Engineer: A phenylalanine sits in a loop among the helices of our target, an ankyrin repeat protein from Megamimivirinae.

The target sequence is: MMKMIIDNGFKVPYDTCMKIACKNGSLDVVKFLVEGKYYTYKLCEHCAVTLAFEHNHVDILKYLIDNNYIKYNVRFLLKSIELVMNRKYYDSLIYISTLSNFNKSKIIMVAKKNQIDVRDIFANIKLKYIYF

The starting minibinder, 64 residues long, is: PPPPSPAAVRRVLRAERRVHRRHGDAEARAIARMFAMLILDDDNPDALEFFEAFADAILDDDDD

A model of the two together, with the target as the first chain:
């Protein structure tokens, strides 16, 4: 099927398709693009993943991160936490808090930096303070 | 570029639904959704022309 589209001369803008799919929450299109190798992620090309964070599409985030299609360094991950906290996307934040090597101190650090009440964050994502 | 007309939007959504109902092939359904996104969200006029040709090629029934 993809060959038929190409043979008819349509130049598929795969990068645009990936960005729109991440923005709209179209997981089936995201899977098609990455599994068919029409789109290859690099750390420096995280714009589409940022759109999935910006629109709270946890299923897309989970698919891409769990299957190692993207690699986040800590800086980009902390920026993503800041974005979803400020937008109150607690489903995305809950998913992020389950990642290996991710801990409550990263959530606390970002919340304090942005003057967000940490207790409100943990209440909404159902994490408990041990020492309060 | 200007947004697609309401009539074009209805044609695209109807064509995507027909592909989803009639095709069990996950690739065909993903391609149809990709074209619908390009037409509706990116305002890509070339995508509309190729989507209509694609939909016609993979659908047997044309009661229209």
């Amino acid at each position: 099927m993809m060959k038929m589209i190409i043979d008819n001369g349509f130049k598929v803008p795969y990068d645009t398709c990936m960005k729109i799919a991440c923005k709209n929450g179209s997981l089936d299109v995201v899977k098609f693009l990455v599994e068919g190798k029409y789109y290859t992620y690099k750390l420096c090309e995280h714009c589409a993943v940022t759109l999935a964070f910006e629109h709270n599409h946890v299923d897309i985030l989970k698919y891409l991160i769990d299957n190692n299609y993207i690699k986040y360094n800590v800086r980009f991950l902390l920026k993503s936490i800041e974005l979803v906290m400020n937008r109150k996307y607690y489903d995305s934040l809950i998913y992020i808090s389950t990642l290996s090597n991710f801990n409550k101190s990263k959530i606390i650090m970002v919340a304090k930096k942005n003057q967000i009440d940490v207790r409100d964050i943990f209440a909404n994502i159902k994490l408990k303070y041990i020492y309060f | 570029p200007p947004p697609p007309s309401p009539a074009a939007v209805r044609r695209v959504l109807r064509a995507e639904r027909r592909v989803h109902r009639r095709h069990g092939d996950a690739e065909a359904r993903a391609i149809a959704r990709m074209f619908a996104m390009l037409i509706l969200d990116d305002d890509n006029p070339d995508a509309l022309e190729f989507f209509e040709a694609f939909a016609d090629a993979i659908l047997d029934d044309d009661d229209d």

Analyst: Every structure and every shift in binding here is computed, with no measurement to confirm it.

Engineer: Do Glu27→Val, Arg33→Lys and Leu38→Arg, all in the binder's second helix, make it better or worse?

Analyst: Worse, by prediction. Neither this variant nor the start has a reliable placement on the target, so contacts cannot explain why. The start remains our baseline, the best design so far.

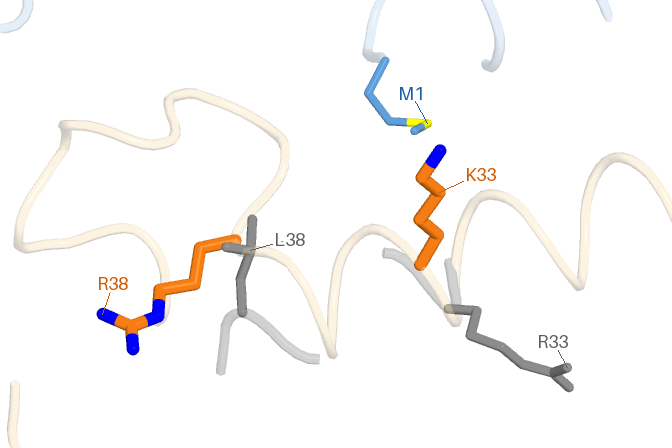
Leu38→Arg and Arg33→Lys near target Met1, with the old binder overlaid on the new pose, old side chains gray, new ones orange and target residues blue. These views use one predicted model apiece and draw its polar contacts as dashes; the text follows the consensus of the predictions, so the two can differ.

Engineer: Do Met37→Leu and Asp41→Glu in helix two, with Ala47→Tyr and Ala53→Arg in helix three, leave affinity unchanged?

Analyst: No, predicted affinity increases, and this becomes the baseline. A defined interface appears: Leu37 rests against target Asn24, Tyr47 against target Phe10 and Pro13, and Glu41 lies on target Ile20 while forming a salt bridge with Lys23. Arg53 has no stable partner. The longer acid and the new ring plausibly help, but the four changes share the credit.

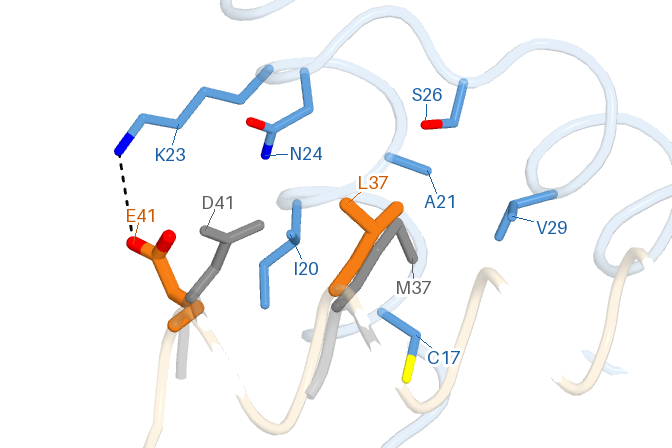
Met37→Leu and Asp41→Glu beside target Ile20, Lys23 and Asn24.

Engineer: Would you keep or drop Asp46→Glu with Phe50→Val, in helix three?

Analyst: Keep them; modelled binding improves. Both positions still touch target Phe10, though the smaller Val50 gives up target Ile5. Elsewhere, binder Ile31 gains target Met1, and binder Met34 loses target Phe32. That mixed exchange offers no clear explanation.

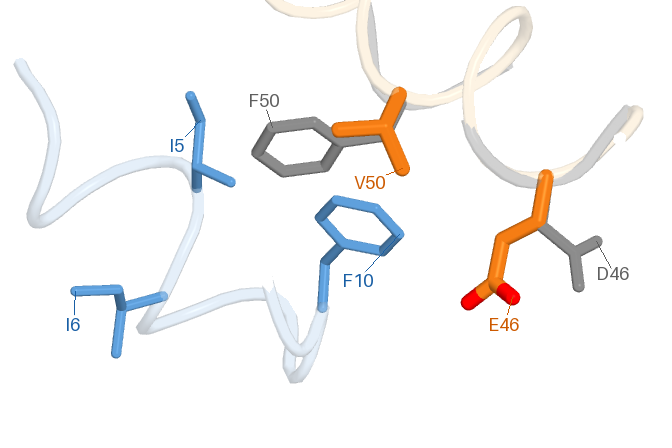
Phe50→Val and Asp46→Glu with target Ile5, Ile6 and Phe10.

Engineer: If we introduce Ala30→Asp and Leu38→Ile in helix two, should we expect improvement?

Analyst: No, expect a steep decline, so the baseline stays. Ala30 lies against target Phe32, and Leu38 against target Pro13 and Cys17, whereas the variant has no dependable pose. A charge beside the ring may be costly, or isoleucine's branch near the backbone may fit poorly.

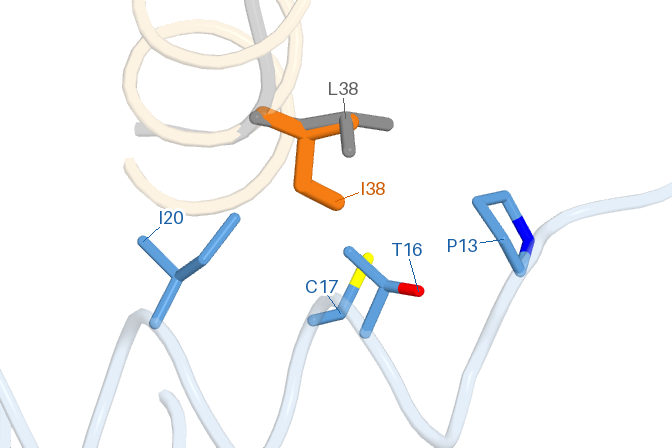
Leu38→Ile, overlaid on the earlier pose, near target Pro13 and Cys17.

Engineer: With Glu27→Gln and Ile31→Glu in that helix, does the binder hold on any differently?

Analyst: Yes, it is predicted to lose much of its hold, and we discard both. In the baseline, both positions touch target Phe32, and Ile31 also meets target Met1 and Met2. The placement now becomes uncertain, perhaps because an acid gives up water among those oily groups without gaining a partner.

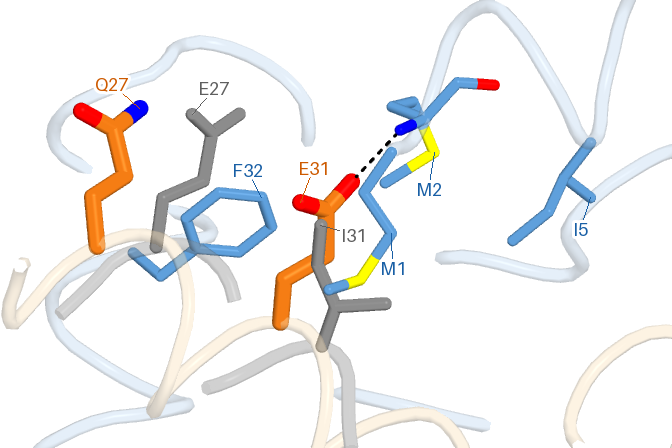
Ile31→Glu and Glu27→Gln with target Met1, Met2 and Phe32.

Engineer: Tell me whether Ile31→Phe and Val50→Ala, one in each of those helices, affect binding.

Analyst: They seem to: computed binding weakens, so neither stays. Phe31 keeps target Phe32 but trades the two methionines for Ile6, while Ala50 still touches target Phe10. Binder Met34 even gains target Tyr14, Phe32 and Leu33, so the contacts do not readily explain the decline.

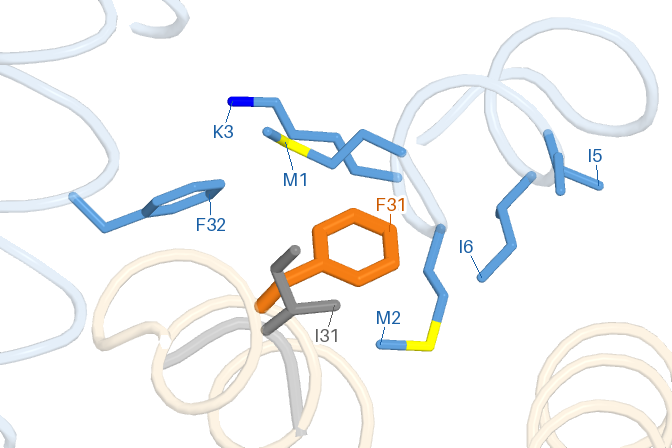
Ile31→Phe among target Met1, Met2, Ile6 and Phe32.

Engineer: Do Ile31→His and Phe35→Lys, in helix two, make a better or a worse binder?

Analyst: A far worse one in the prediction, leaving the baseline as it is. Ile31's nonpolar contacts and Phe35's packing against target Ile5 and Phe10 give way to an unresolved pose. Both replacements are more polar, which probably suits this greasy surface badly.

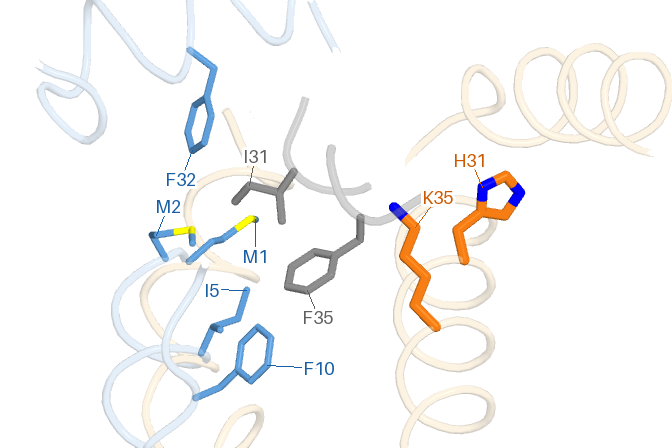
Ile31→His and Phe35→Lys, overlaid on the earlier pose, near target Ile5, Phe10 and Phe32.

Engineer: Does affinity stay the same with Ile31→Tyr and Val50→Glu?

Analyst: No, predicted affinity rises, and both enter the baseline. Tyr31 keeps target Met2 and Phe32 and exchanges Met1 for Ile6. Glu50 retains target Phe10 and adds a hydrogen bond to Asn8. Binder Glu27 gains target Met2, binder Met34 gains target Tyr14 and Phe32, and binder Phe35 loses target Ile5. Since the Phe31 and Ala50 round also supplies a ring, the difference may lie in tyrosine's hydroxyl or in Glu50.

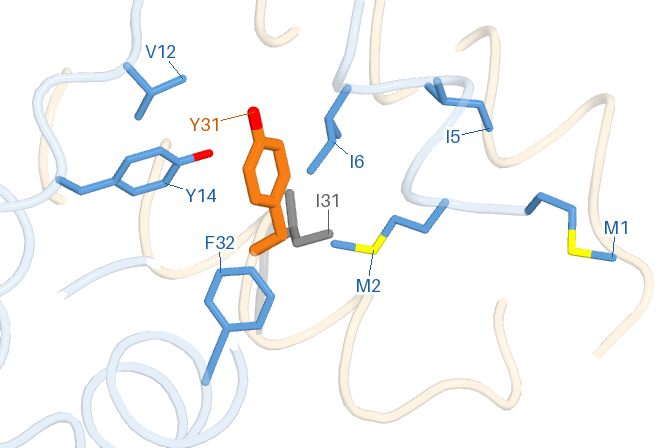
Ile31→Tyr among target Met2, Ile6 and Phe32.

Engineer: Would you keep Tyr31→Asp and Glu50→Asp at those same positions?

Analyst: Drop them; predicted binding suffers badly, and no clear pose remains. Asp31 puts a small charge where the ring meets target Met2, Ile6 and Phe32, and Asp50 may be too short to reach target Asn8. Either could be responsible.

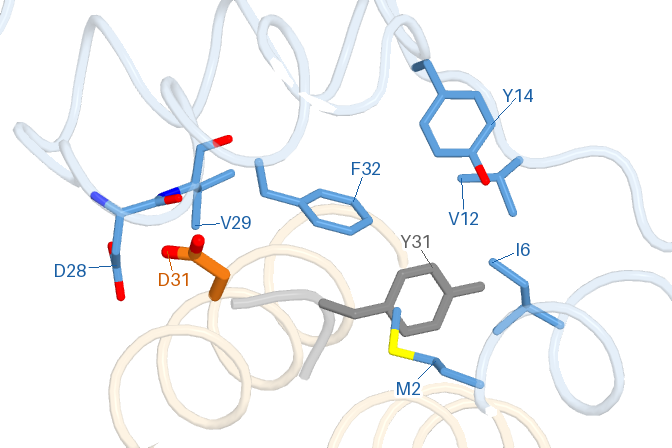
Tyr31→Asp, overlaid on the earlier pose, near target Met2, Ile6 and Phe32.

Engineer: Should we expect a gain from Glu41→Arg in helix two and Glu46→Val in helix three?

Analyst: No, expect a large decline, so both glutamates stay. Glu41 pairs with target Lys23 and Glu46 leans on target Phe10, but the variant cannot be placed reliably. Arginine would face a like charge, so repulsion is a reasonable guess.

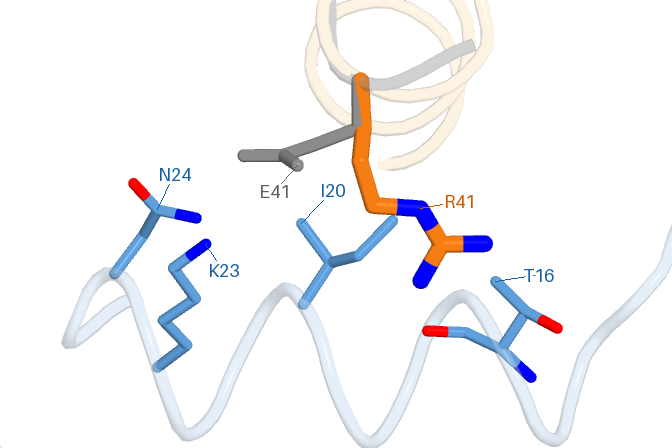
Glu41→Arg, overlaid on the earlier pose, near target Ile20 and Lys23.

Engineer: If Glu41→Arg comes with Leu37→Ala instead, a helical turn away, does the grip differ from the baseline's?

Analyst: Yes, the modelled grip is much weaker, and we pass on it. With no settled pose, neither the salt bridge nor Leu37's contact with target Asn24 is supported. Two rounds now cast suspicion on Arg41, though neither isolates it, and alanine also removes packing surface.

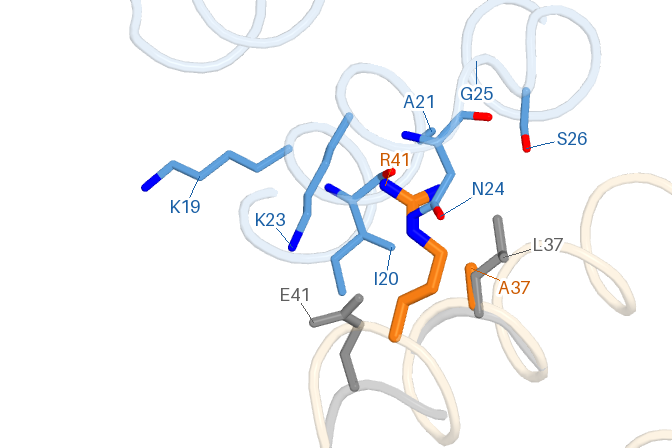
Glu41→Arg and Leu37→Ala, overlaid on the earlier pose, near target Ile20, Lys23 and Asn24.

Engineer: Tell me whether Phe51→Tyr and Glu52→Asn, in helix three, affect binding.

Analyst: They seem to: predicted binding weakens sharply, and the baseline stands. Neither original residue steadily touches the target, so contacts do not explain why the pose becomes uncertain. The binder's own fold may suffer, since asparagine favors helices less than glutamate does.

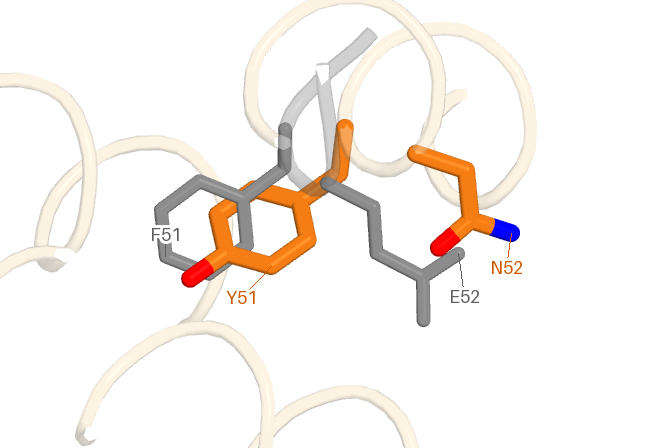
Phe51→Tyr and Glu52→Asn, with no target residue close enough to draw.

Engineer: Is the binder better or worse with Glu41→Met in helix two, plus Tyr47→Lys and Ile58→Gln in helix three?

Analyst: Much worse, as computed, so none carries forward. The changes remove the acid facing target Lys23, the ring on target Phe10 and Pro13, and a nonpolar partner for target Ile5. Any of these could account for the lack of a credible pose.

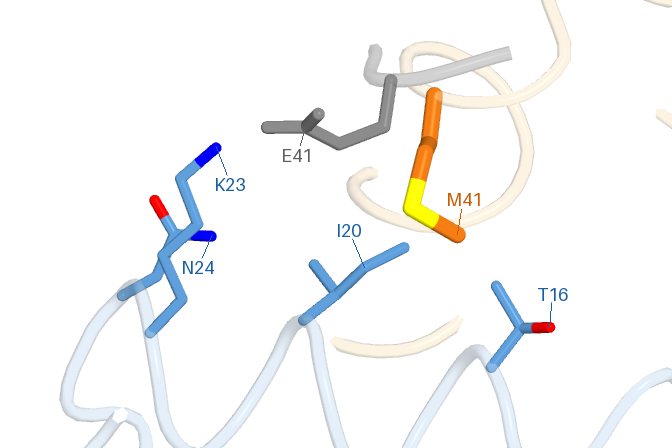
Glu41→Met, overlaid on the earlier pose, near target Ile20 and Lys23.

Engineer: Do Phe35→Met and Asp42→Thr in helix two, with Ile58→Val in helix three, leave affinity where it is?

Analyst: No, expected affinity increases, giving a new baseline. Position 35 moves from target Phe10 to Val12, position 42 has no lasting contact either way, and the shorter Val58 now only grazes target Ile5. Flexible methionine may fit more comfortably than the ring, but this round does not separate the three.

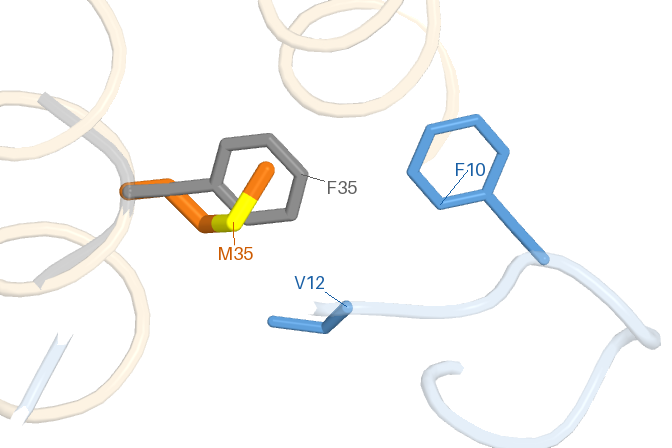
Phe35→Met beside target Phe10 and Val12.

Engineer: Would you keep or drop Glu27→Arg in helix two with Ala57→Leu in helix three?

Analyst: Keep them; predicted binding improves. Position 27 still meets target Met2 and Phe32, and position 57 target Ile5. Binder Asp25 gains target Met2, Tyr31 gains target Val12, and Arg33 forms a salt bridge with target Asp28, while binder Asp61 loses target Met1. Leucine may cover Ile5 more fully, and the new charge pair may also help.

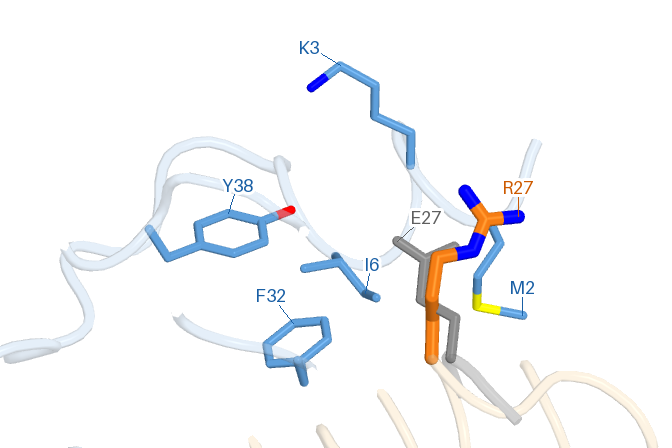
Glu27→Arg near target Met2 and Phe32.

Engineer: Should we expect improvement from Leu38→His in helix two, with Glu46→Ser, Arg53→Ser and Leu57→Ile in helix three?

Analyst: No, expect a severe decline, so we retain the baseline. There, Leu38 meets target Pro13 and Cys17, Glu46 target Phe10, and Leu57 target Ile5. Arg53 by now lies against target Asn8 and hydrogen bonds to the backbone of Ile5. The variant has no trustworthy placement, possibly because the serines lack reach or histidine is too polar.

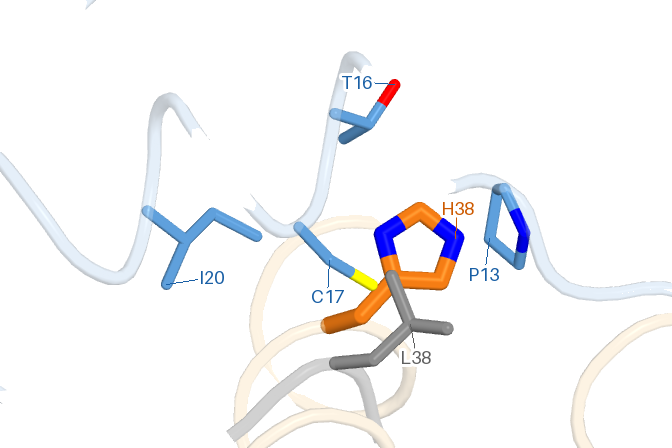
Leu38→His with target Pro13, Cys17 and Ile20.

Engineer: Does the hold change with His23→Trp in a loop, plus Arg27→Tyr, Tyr31→Ile and Met34→Leu in helix two?

Analyst: Yes, the predicted hold is far weaker, and we drop all four. His23 only brushes target Met2, but Arg27 and Tyr31 both meet target Phe32, and Met34 nestles among target Tyr14, Cys17, Val29, Phe32 and Leu33. The variant's pose is undetermined. Branched leucine may not fit methionine's place, though the other changes could matter as much.

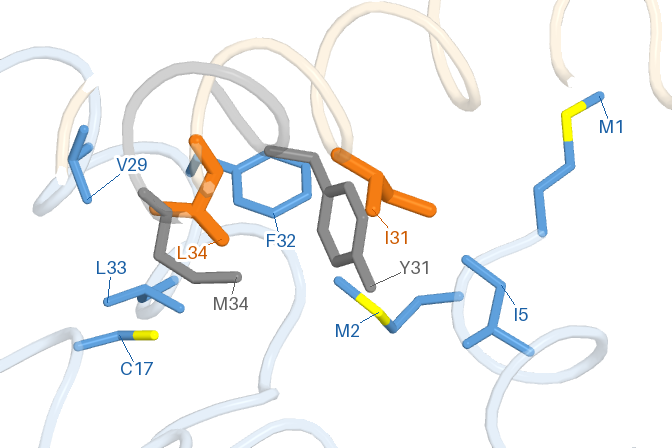
Met34→Leu and Tyr31→Ile with target Cys17, Val29, Phe32 and Leu33.

Engineer: Which design comes out best overall?

Analyst: The baseline that adds Arg27 and Leu57. It is predicted to bind far better than the start, with a confidently modelled interface.

Its sequence is: PPPPSPAAVRRVLRAERRVHRRHGDARARAYARMMALLILETDNPEYLEEFERFADLVLDDDDD

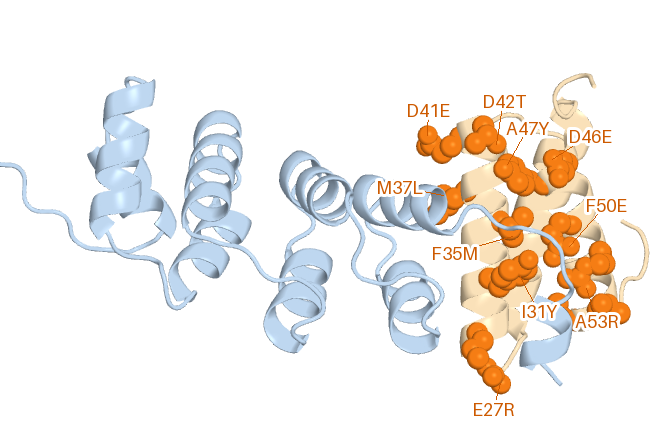
The whole final complex, with the target pale blue, the binder pale orange and side chains that differ from the start as orange spheres.

Engineer: What does this target want from a binder?

Analyst: The predictions favor a largely nonpolar face on two helices. In helix two, that means Tyr31 against target Ile6, Val12 and Phe32, flexible methionines at 34 and 35, small Ala30 beside target Phe32, and leucines at 37 and 38 over target Ile20, Pro13 and Cys17. In helix three, Tyr47 covers target Phe10 and Pro13, while Phe54 and Leu57 meet target Ile5.

Around that face they favor long charged side chains: Glu41 for target Lys23, Arg33 for target Asp28, Arg53 for the backbone of target Ile5, Arg27 along target Met2 and Phe32, and Glu46 and Glu50 along target Phe10. They disfavor acids at binder positions 30 and 31, lysine at 35 or 47, and replacing Leu38 or Glu41. Because the changes always come in groups, each single preference remains an inference.